# Designing a nanobody against an L,D-transpeptidase

Our target is the L,D-transpeptidase of Candidatus Tokpelaia sp., or possibly one domain of it: MMFFYPQIYAARQDNGYIVPQIPYARVNPQYLRQIVDNTTGEQPGTIVVDRKRHYLYLVLRDNLAIRYGIGIGREGFSWQGTATINRKAAWPQWNATAGMVQRAGKNGALLRRHFDGRLDNPMAARALYIARSGRDTLYRIHGTPEWWTIGKNVGSGCFRMFNQDIIDLYDRVPAGARIIVR

Our starting nanobody, numbered sequentially along the chain, is: QVQLQESGGGLVQAGGSLRLSCAASGQTFRIIAMGWFRQAPGKEREFVALIDDYGIRTYYADSVQGRFTISRDNAETTVYLQMNSLKPEDTAVYYCAAQVLRRGGGAANSVYWGQGTQVTVSS

This is the structural model for those sequences.
């Protein structure tokens, strides 16, 4: 389903930042945004993450879903279950956790830098924040400039998406939306 | 089968405006995106504007950004292209295109085209 991908994945300006194009012809087509039959068993408005297949679904009406490709970082495998999207941010600020700084060792000083939402920020263009029982789980769905990691288990972070795709998901998903990680 | 019918083309002076329409009809397939392309004589067909199935996301060619607006009538499966501040270089045949979802997953070759409508912008 590639007819409109030149436009969907084009470079664009977003909040004063340039989002680079995605070289969609070099991506396995299964990880490019597409509308599919809803096989999740969930209701419209629900986000469903399939960690094994590297997909994220947004369930739509009429038994359809938007399927996005995801990359899964180290943190993305440590949890599954049901939660909610409690907060959304465009070009979010990001801070390394103490554990990330410790594991980086000598490079920990670089991780202590506060990121102000620039493209080199690990969360990039958008973040959806995941909470359970009113508490921040510290898990995120977020963007990445590293398009080659979509469909793979690489790097840090939880669930990463093409910036063009997380921007699309962000605009469709209200705060309070249900998320199921499988 | 989906049939696309464009209308609203014509001759207009530079700086003027036109509104193109594209009505989709035929058997019920899910139309997941609609857009406009144009082709000037001796040139390749080029992208103009796109609107997705939910009317939330629009995309524009750089050459028309800020001057053209794509919109959709959710009730009628009709897409519009409002063209303002027209220039002689906007002269072309404008084609409507629709991407259709077939059951069992998307197919890249499920695109339907209209016959085109001429837009001529005189200086």
């Amino acid at each position: 389903m590639m007819f409109f991908y030149p436009q969907i994945y084009a470079a664009r300006q977003d909040n004063g930042y340039i989002v680079p194009q995605i070289p969609y012809a070099r991506v396995n087509p299964q990880y490019l945004r597409q509308i599919v039959d809803n096989t999740t068993g969930e209701q419209p408005g629900t986000i469903v993450v399939d960690r094994k297949r590297h997909y994220l679904y947004l369930v739509l009406r009429d038994n359809l879903a938007i399927r996005y490709g995801i990359g899964i970082g180290r943190e993305g495998f440590s949890w599954q279950g049901t939660a909610t999207i409690n907060r959304k941010a465009a070009w979010p600020q990001w801070n390394a956790t103490a554990g990330m700084v410790q594991r980086a060792g000598k490079n920990g000083a670089l991780l202590r830098r506060h990121f102000d939402g620039r493209l080199d920020n690990p969360m990039a263009a958008r973040a959806l924040y995941i909470a359970r029982s009113g508490r921040d789980t510290l898990y995120r769905i977020h963007g990445t400039p590293e398009w080659w990691t979509i469909g793979k288990n690489v790097g840090s972070g939880c669930f990463r998406m093409f910036n063009q795709d997380i921007i699309d998901l962000y605009d469709r998903v209200p705060a309070g939306a249900r998320i199921i990680v499988r | 089968q989906v049939q696309l019918q464009e209308s609203g083309g014509g001759l207009v002076q530079a700086g003027g405006s036109l509104r193109l329409s594209c009505a989709a009809s035929g058997q019920t397939f899910r139309i997941i995106a609609m857009g406009w392309f144009r082709q000037a004589p001796g040139k390749e067909r080029e992208f103009v504007a796109l609107i997705d199935d939910y009317g939330i996301r629009t995309y524009y060619a750089d050459s028309v950004q800020g001057r053209f607006t794509i919109s959709r009538d959710n009730a009628e499966t009709t897409v519009y292209l409002q063209m303002n501040s027209l220039k002689p270089e906007d002269t072309a045949v404008y084609y409507c295109a629709a991407q259709v979802l077939r059951r069992g997953g998307g197919a890249a070759n499920s695109v339907y085209w209209g016959q085109g409508t001429q837009v001529t912008v005189s200086s």

Every structure and outcome here is a model's prediction, plausible but never measured.

## 1. L50→I

We begin in the binder's CDR2, where L50 rests against the target's F4. If L50→I is introduced, the predicted verdict for binding is impairment, so the starting design remains our reference.

Isoleucine still reaches F4, and the binder's A107 gains a backbone hydrogen bond to target Q34. But binder F37 loses F4, and binder Y59 loses its hydrogen bond to target R33. Branching nearer the backbone may disturb the packing around F4.

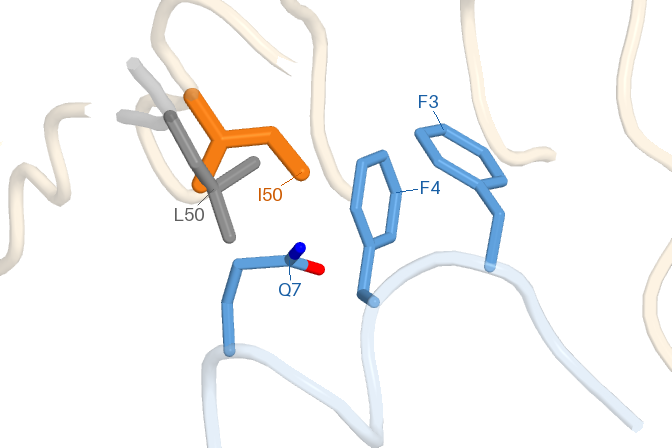
L50→I near target F3, F4 and Q7, with the old side chain gray, the new one orange and target residues blue. Here and below, any dashes link polar atoms that lie close in one sampled model; only those that persist from model to model count as bonds in the text.

## 2. V111→N

In CDR3, V111 leans on the target's F3. The V111→N substitution is predicted to be neutral for affinity, and we keep valine.

Asparagine also meets F3, as binder A97 now does, while the Y59 bond to target R33 disappears. A small polar side chain seems tolerable here.

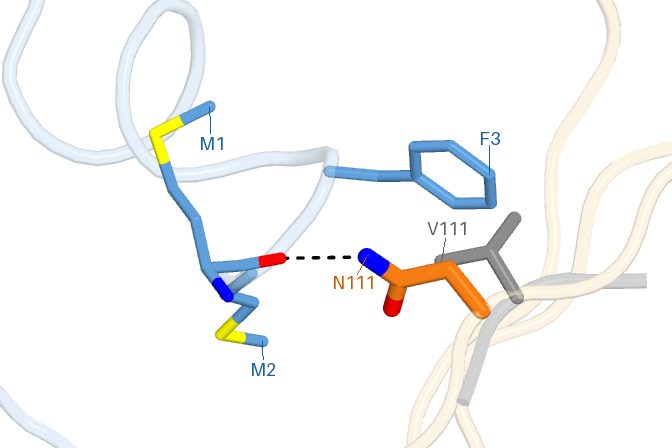
V111→N near target M1, M2 and F3.

## 3. L50→W and Y54→F

Now take two CDR2 residues: L50, on target F4, and Y54, on target L60. Together, L50→W and Y54→F are likely a major setback, and neither is kept.

The model cannot place this binder with confidence. Tryptophan may crowd F4, but we cannot separate the two mutations.

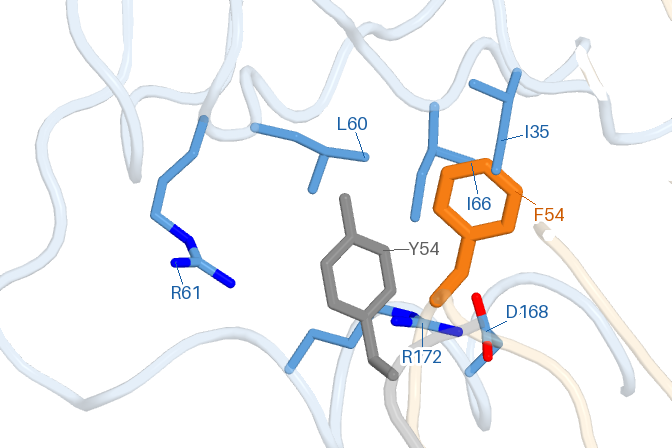
Y54→F, laid onto the earlier design's pose, near target I35, L60 and R172.

## 4. A108→S

A108, in CDR3, has no lasting contact with the target. With A108→S in place, the binder is expected to bind as before, so the reference stands.

Serine finds no steady partner either, which presumably explains why its hydroxyl adds nothing.

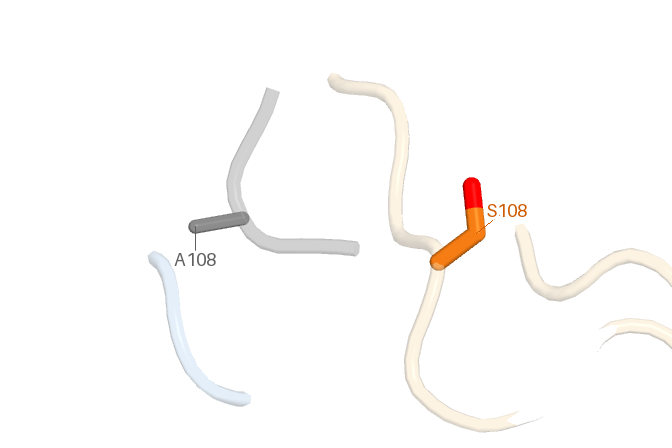
A108→S, with the old binder laid onto the new pose and no target residue close enough to draw.

## 5. L101→Y

Also in CDR3, L101 only grazes the target's I35 and L64. In the model, the L101→Y variant looks like a better binder than the reference, and it takes over that role.

Tyrosine settles against both residues and hydrogen-bonds to target D37. Notice the likely match: a ring long enough to cover a hydrophobic patch, and a hydroxyl for the acid beside it.

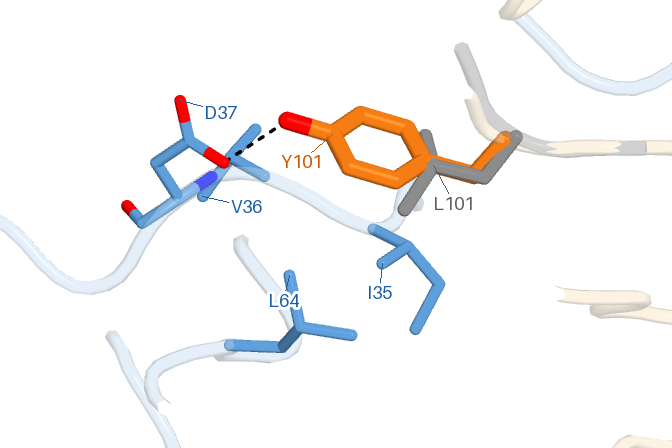
L101→Y near target I35, V36, D37 and L64.

## 6. G35→Y

G35, in CDR1, just brushes the target's F4. G35→Y seems to diminish predicted affinity sharply, and we keep glycine.

No reliable binding arrangement emerges. Glycine has no side chain, so a ring here probably takes space that F4 needs.

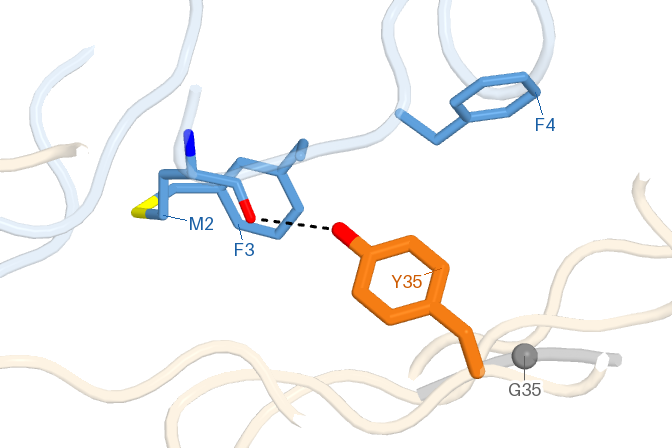
G35→Y near target M2, F3 and F4.

## 7. Y54→W and R57→K

Back in CDR2, Y54 lies on target L60, while R57 forms a salt bridge with target D171, close to the like-charged R12. If Y54→W and R57→K are introduced, the computed verdict is no change, and we adopt neither.

Tryptophan still covers L60, and lysine has both the salt bridge and the positive neighbor. Similar chemistry appears to do the same job.

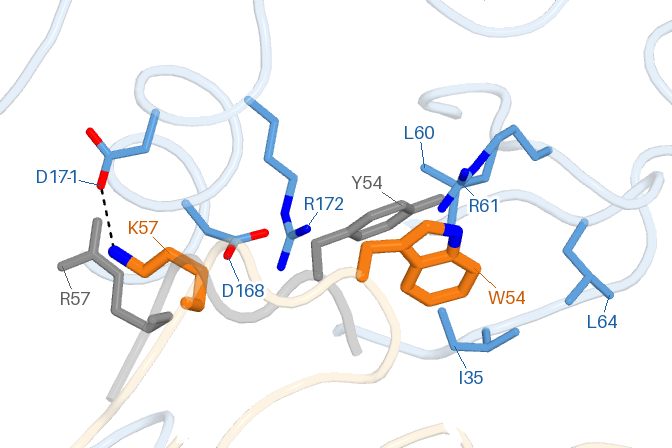
Y54→W and R57→K near target L60, D168 and D171.

## 8. Q99→D and Y101→L

In CDR3, Q99 hydrogen-bonds to the backbone of target M1 and F3 and nestles against M2, F3 and F4. Y101 holds target I35, L64 and D37. The Q99→D and Y101→L substitutions together reduce predicted affinity, so the reference stays.

The shorter aspartate keeps only the M1 bond and F4 contact, and leucine merely skims L64. Undoing design 5 probably costs something, which leaves the aspartate's share unknown.

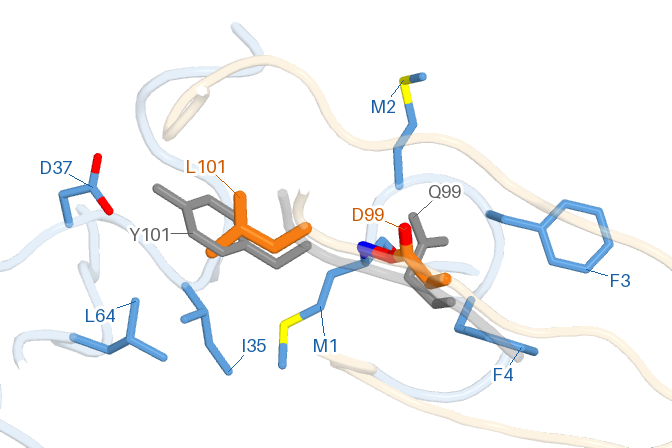
Q99→D and Y101→L near target M1, F3, F4, I35, D37 and L64.

## 9. D52→Y

D52, in CDR2, forms a salt bridge with target R172 but sits near the negative D168. D52→Y is likely a setback, and we keep aspartate.

Tyrosine instead contacts target M1, I8 and R33. That packing, even with the repulsion gone, apparently fails to replace what the acid provides.

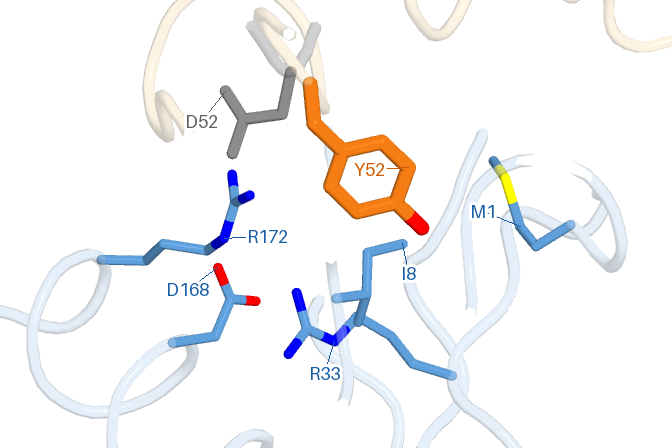
D52→Y near target M1, I8, R33, D168 and R172.

## 10. R57→N and N109→Y

R57 in CDR2 pairs with target D171 beside R12, and N109 in CDR3 hardly reaches target M1. Once R57→N and N109→Y are made, the binder is predicted to bind as before, so neither goes forward.

N57 hydrogen-bonds to target D168, and Y109 to the backbone of target I35. These bonds, and relief from R12, may offset the lost salt bridge.

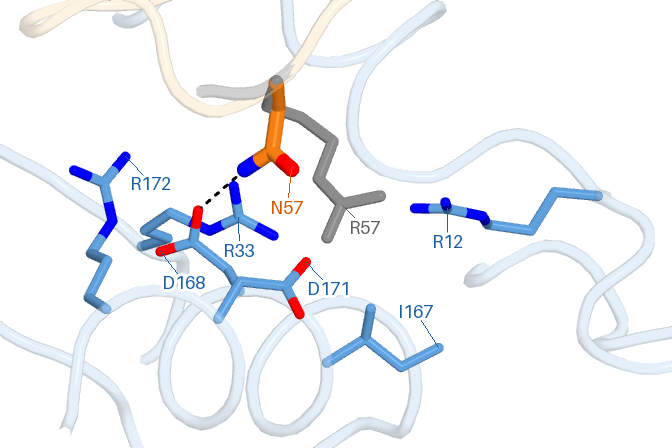
R57→N near target R12, D168 and D171.

## 11. V111→I

We return to V111 in CDR3, against target F3. The V111→I variant looks like a worse binder than the reference in the model, and we set it aside.

Isoleucine still meets F3, so the contacts don't explain this. Since asparagine is tolerated, shape may matter more than hydrophobicity.

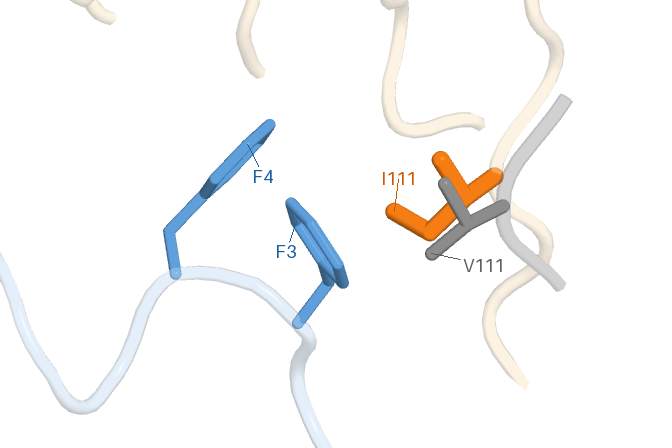
V111→I near target F3 and F4.

## 12. M34→V and Y59→L

M34 in CDR1 makes glancing contact with target F4, and Y59 in CDR2 covers target Q7 and I8. The pair M34→V and Y59→L seems to leave predicted affinity intact, and the reference is unchanged.

Valine remains marginal, while leucine keeps Q7 and gives up I8. That contact may be dispensable, at least in this combination.

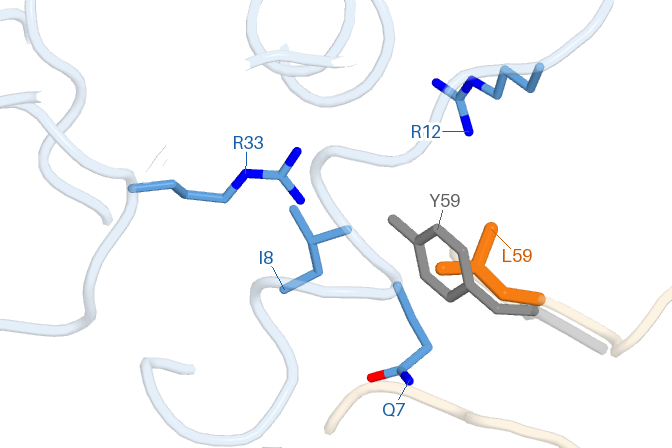
Y59→L near target Q7, I8, R12 and R33.

## 13. G35→L and L50→W

G35 in CDR1 and L50 in CDR2 both border target F4, the glycine only faintly. If G35→L and L50→W are introduced, the predicted verdict is severe impairment, and both are dropped.

The model finds no convincing complex. Both mutations add bulk around the same ring, so crowding is plausible, though we cannot divide the blame.

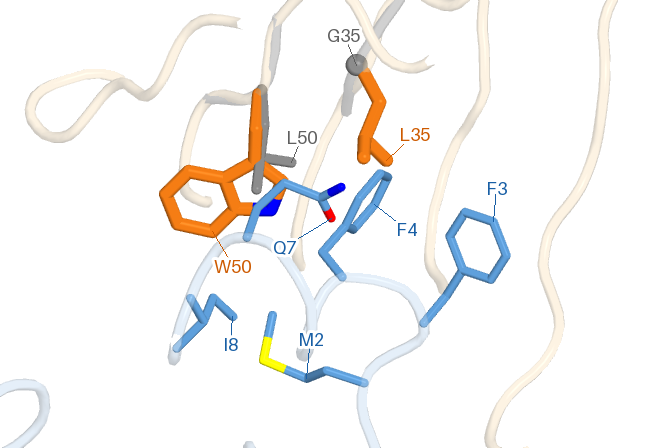
G35→L and L50→W, laid onto the earlier design's pose, near target F3, F4 and Q7.

## 14. L50→W and Y54→F

We revisit design 3's CDR2 pair, now with Y101 present; L50 contacts target F4, and Y54 target L60. The L50→W and Y54→F substitutions reduce predicted affinity, and the reference holds.

This time we get a pose, with both contacts preserved and a salt bridge from binder R57 to target D168. However, binder A33 loses target F4, Q99 loses its bond to the target's F3 backbone, and R103 loses its salt bridge with target D37. The larger ring at 50 may be displacing its neighbors.

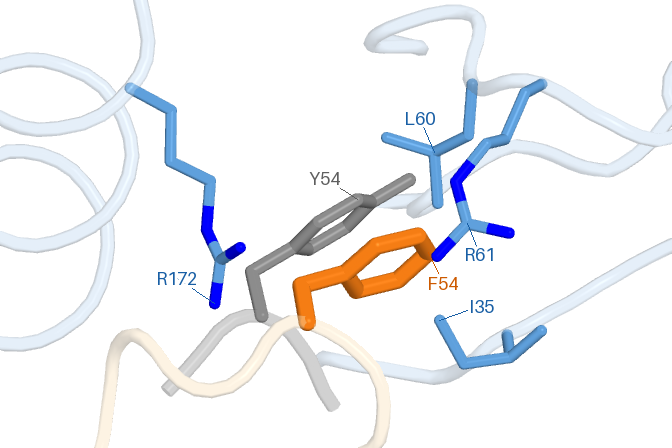
Y54→F near target I35, L60, R61 and R172.

## 15. R30→Y and Y54→L

R30, in CDR1, touches target L64 and forms a salt bridge with D62, close to the positive R61. Y54, in CDR2, sits on target L60. R30→Y with Y54→L is likely an improvement, and this design becomes the reference.

Y30 spreads across target I35, L60 and L64, while L54 lies against target R172. Binder I32 gains target M2, and L50 gains target Q7, although D52 loses its salt bridge and R57 approaches the target's positive R126. Covering the hydrophobic patch and escaping R61 may outweigh those costs, but neither mutation is tested alone.

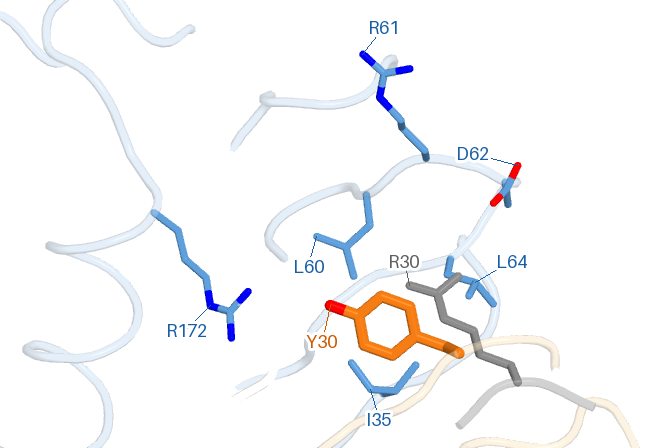
R30→Y near target I35, L60, R61, D62 and L64.

## 16. L54→S

L54, in CDR2, now rests on target R172. Once L54→S is made, the binder is expected to bind as before, so we keep leucine.

Serine scarcely reaches R172, binder Y30 loses target L60, and binder R57 no longer sits near target R126. Either leucine's packing contributes little, or the reduced repulsion compensates.

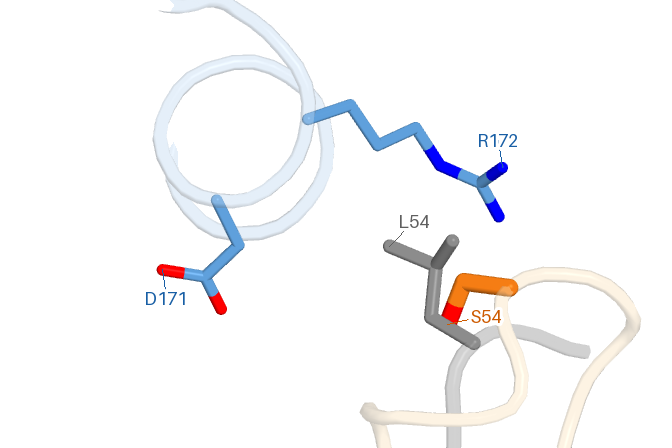
L54→S near target D171 and R172.

## What this target wants

Our best design is design 15, which carries R30→Y, Y54→L and L101→Y. It is predicted to bind far better than the start, through a confidently modelled interface.

Its sequence is: QVQLQESGGGLVQAGGSLRLSCAASGQTFYIIAMGWFRQAPGKEREFVALIDDLGIRTYYADSVQGRFTISRDNAETTVYLQMNSLKPEDTAVYYCAAQVYRRGGGAANSVYWGQGTQVTVSS

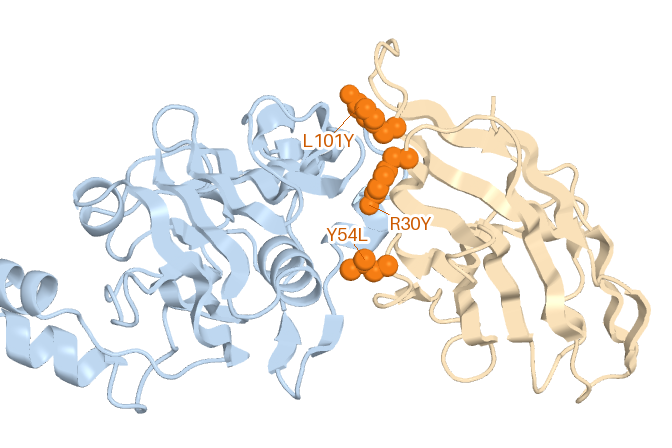
The final complex, with the target pale blue, the binder pale orange and side chains that differ from the start as orange spheres.

The predictions favor aromatic cover for the target's I35, L60 and L64 patch. Binder Y101 gives the clearest evidence, also hydrogen-bonding to target D37, and Y30 joins it as part of a successful pair.

They also favor a snug seat for target F3 and F4, built from binder A33, F37, L50, Q99, V111 and W113. Keep glycine at 35 and leucine at 50, since every design enlarging either fares worse. Glutamine at 99 supplies a backbone hydrogen bond, and 111 accepts valine or asparagine but disfavors isoleucine.

Around the edge, binder D53, R57 and R103 form salt bridges with target R172, D171 and D37, respectively, and 52 prefers aspartate to tyrosine. Positions 54, 57, 59 and 108 look more forgiving. Above all, the predictions favor adding rings over the hydrophobic patch and avoiding extra bulk around the target's F4.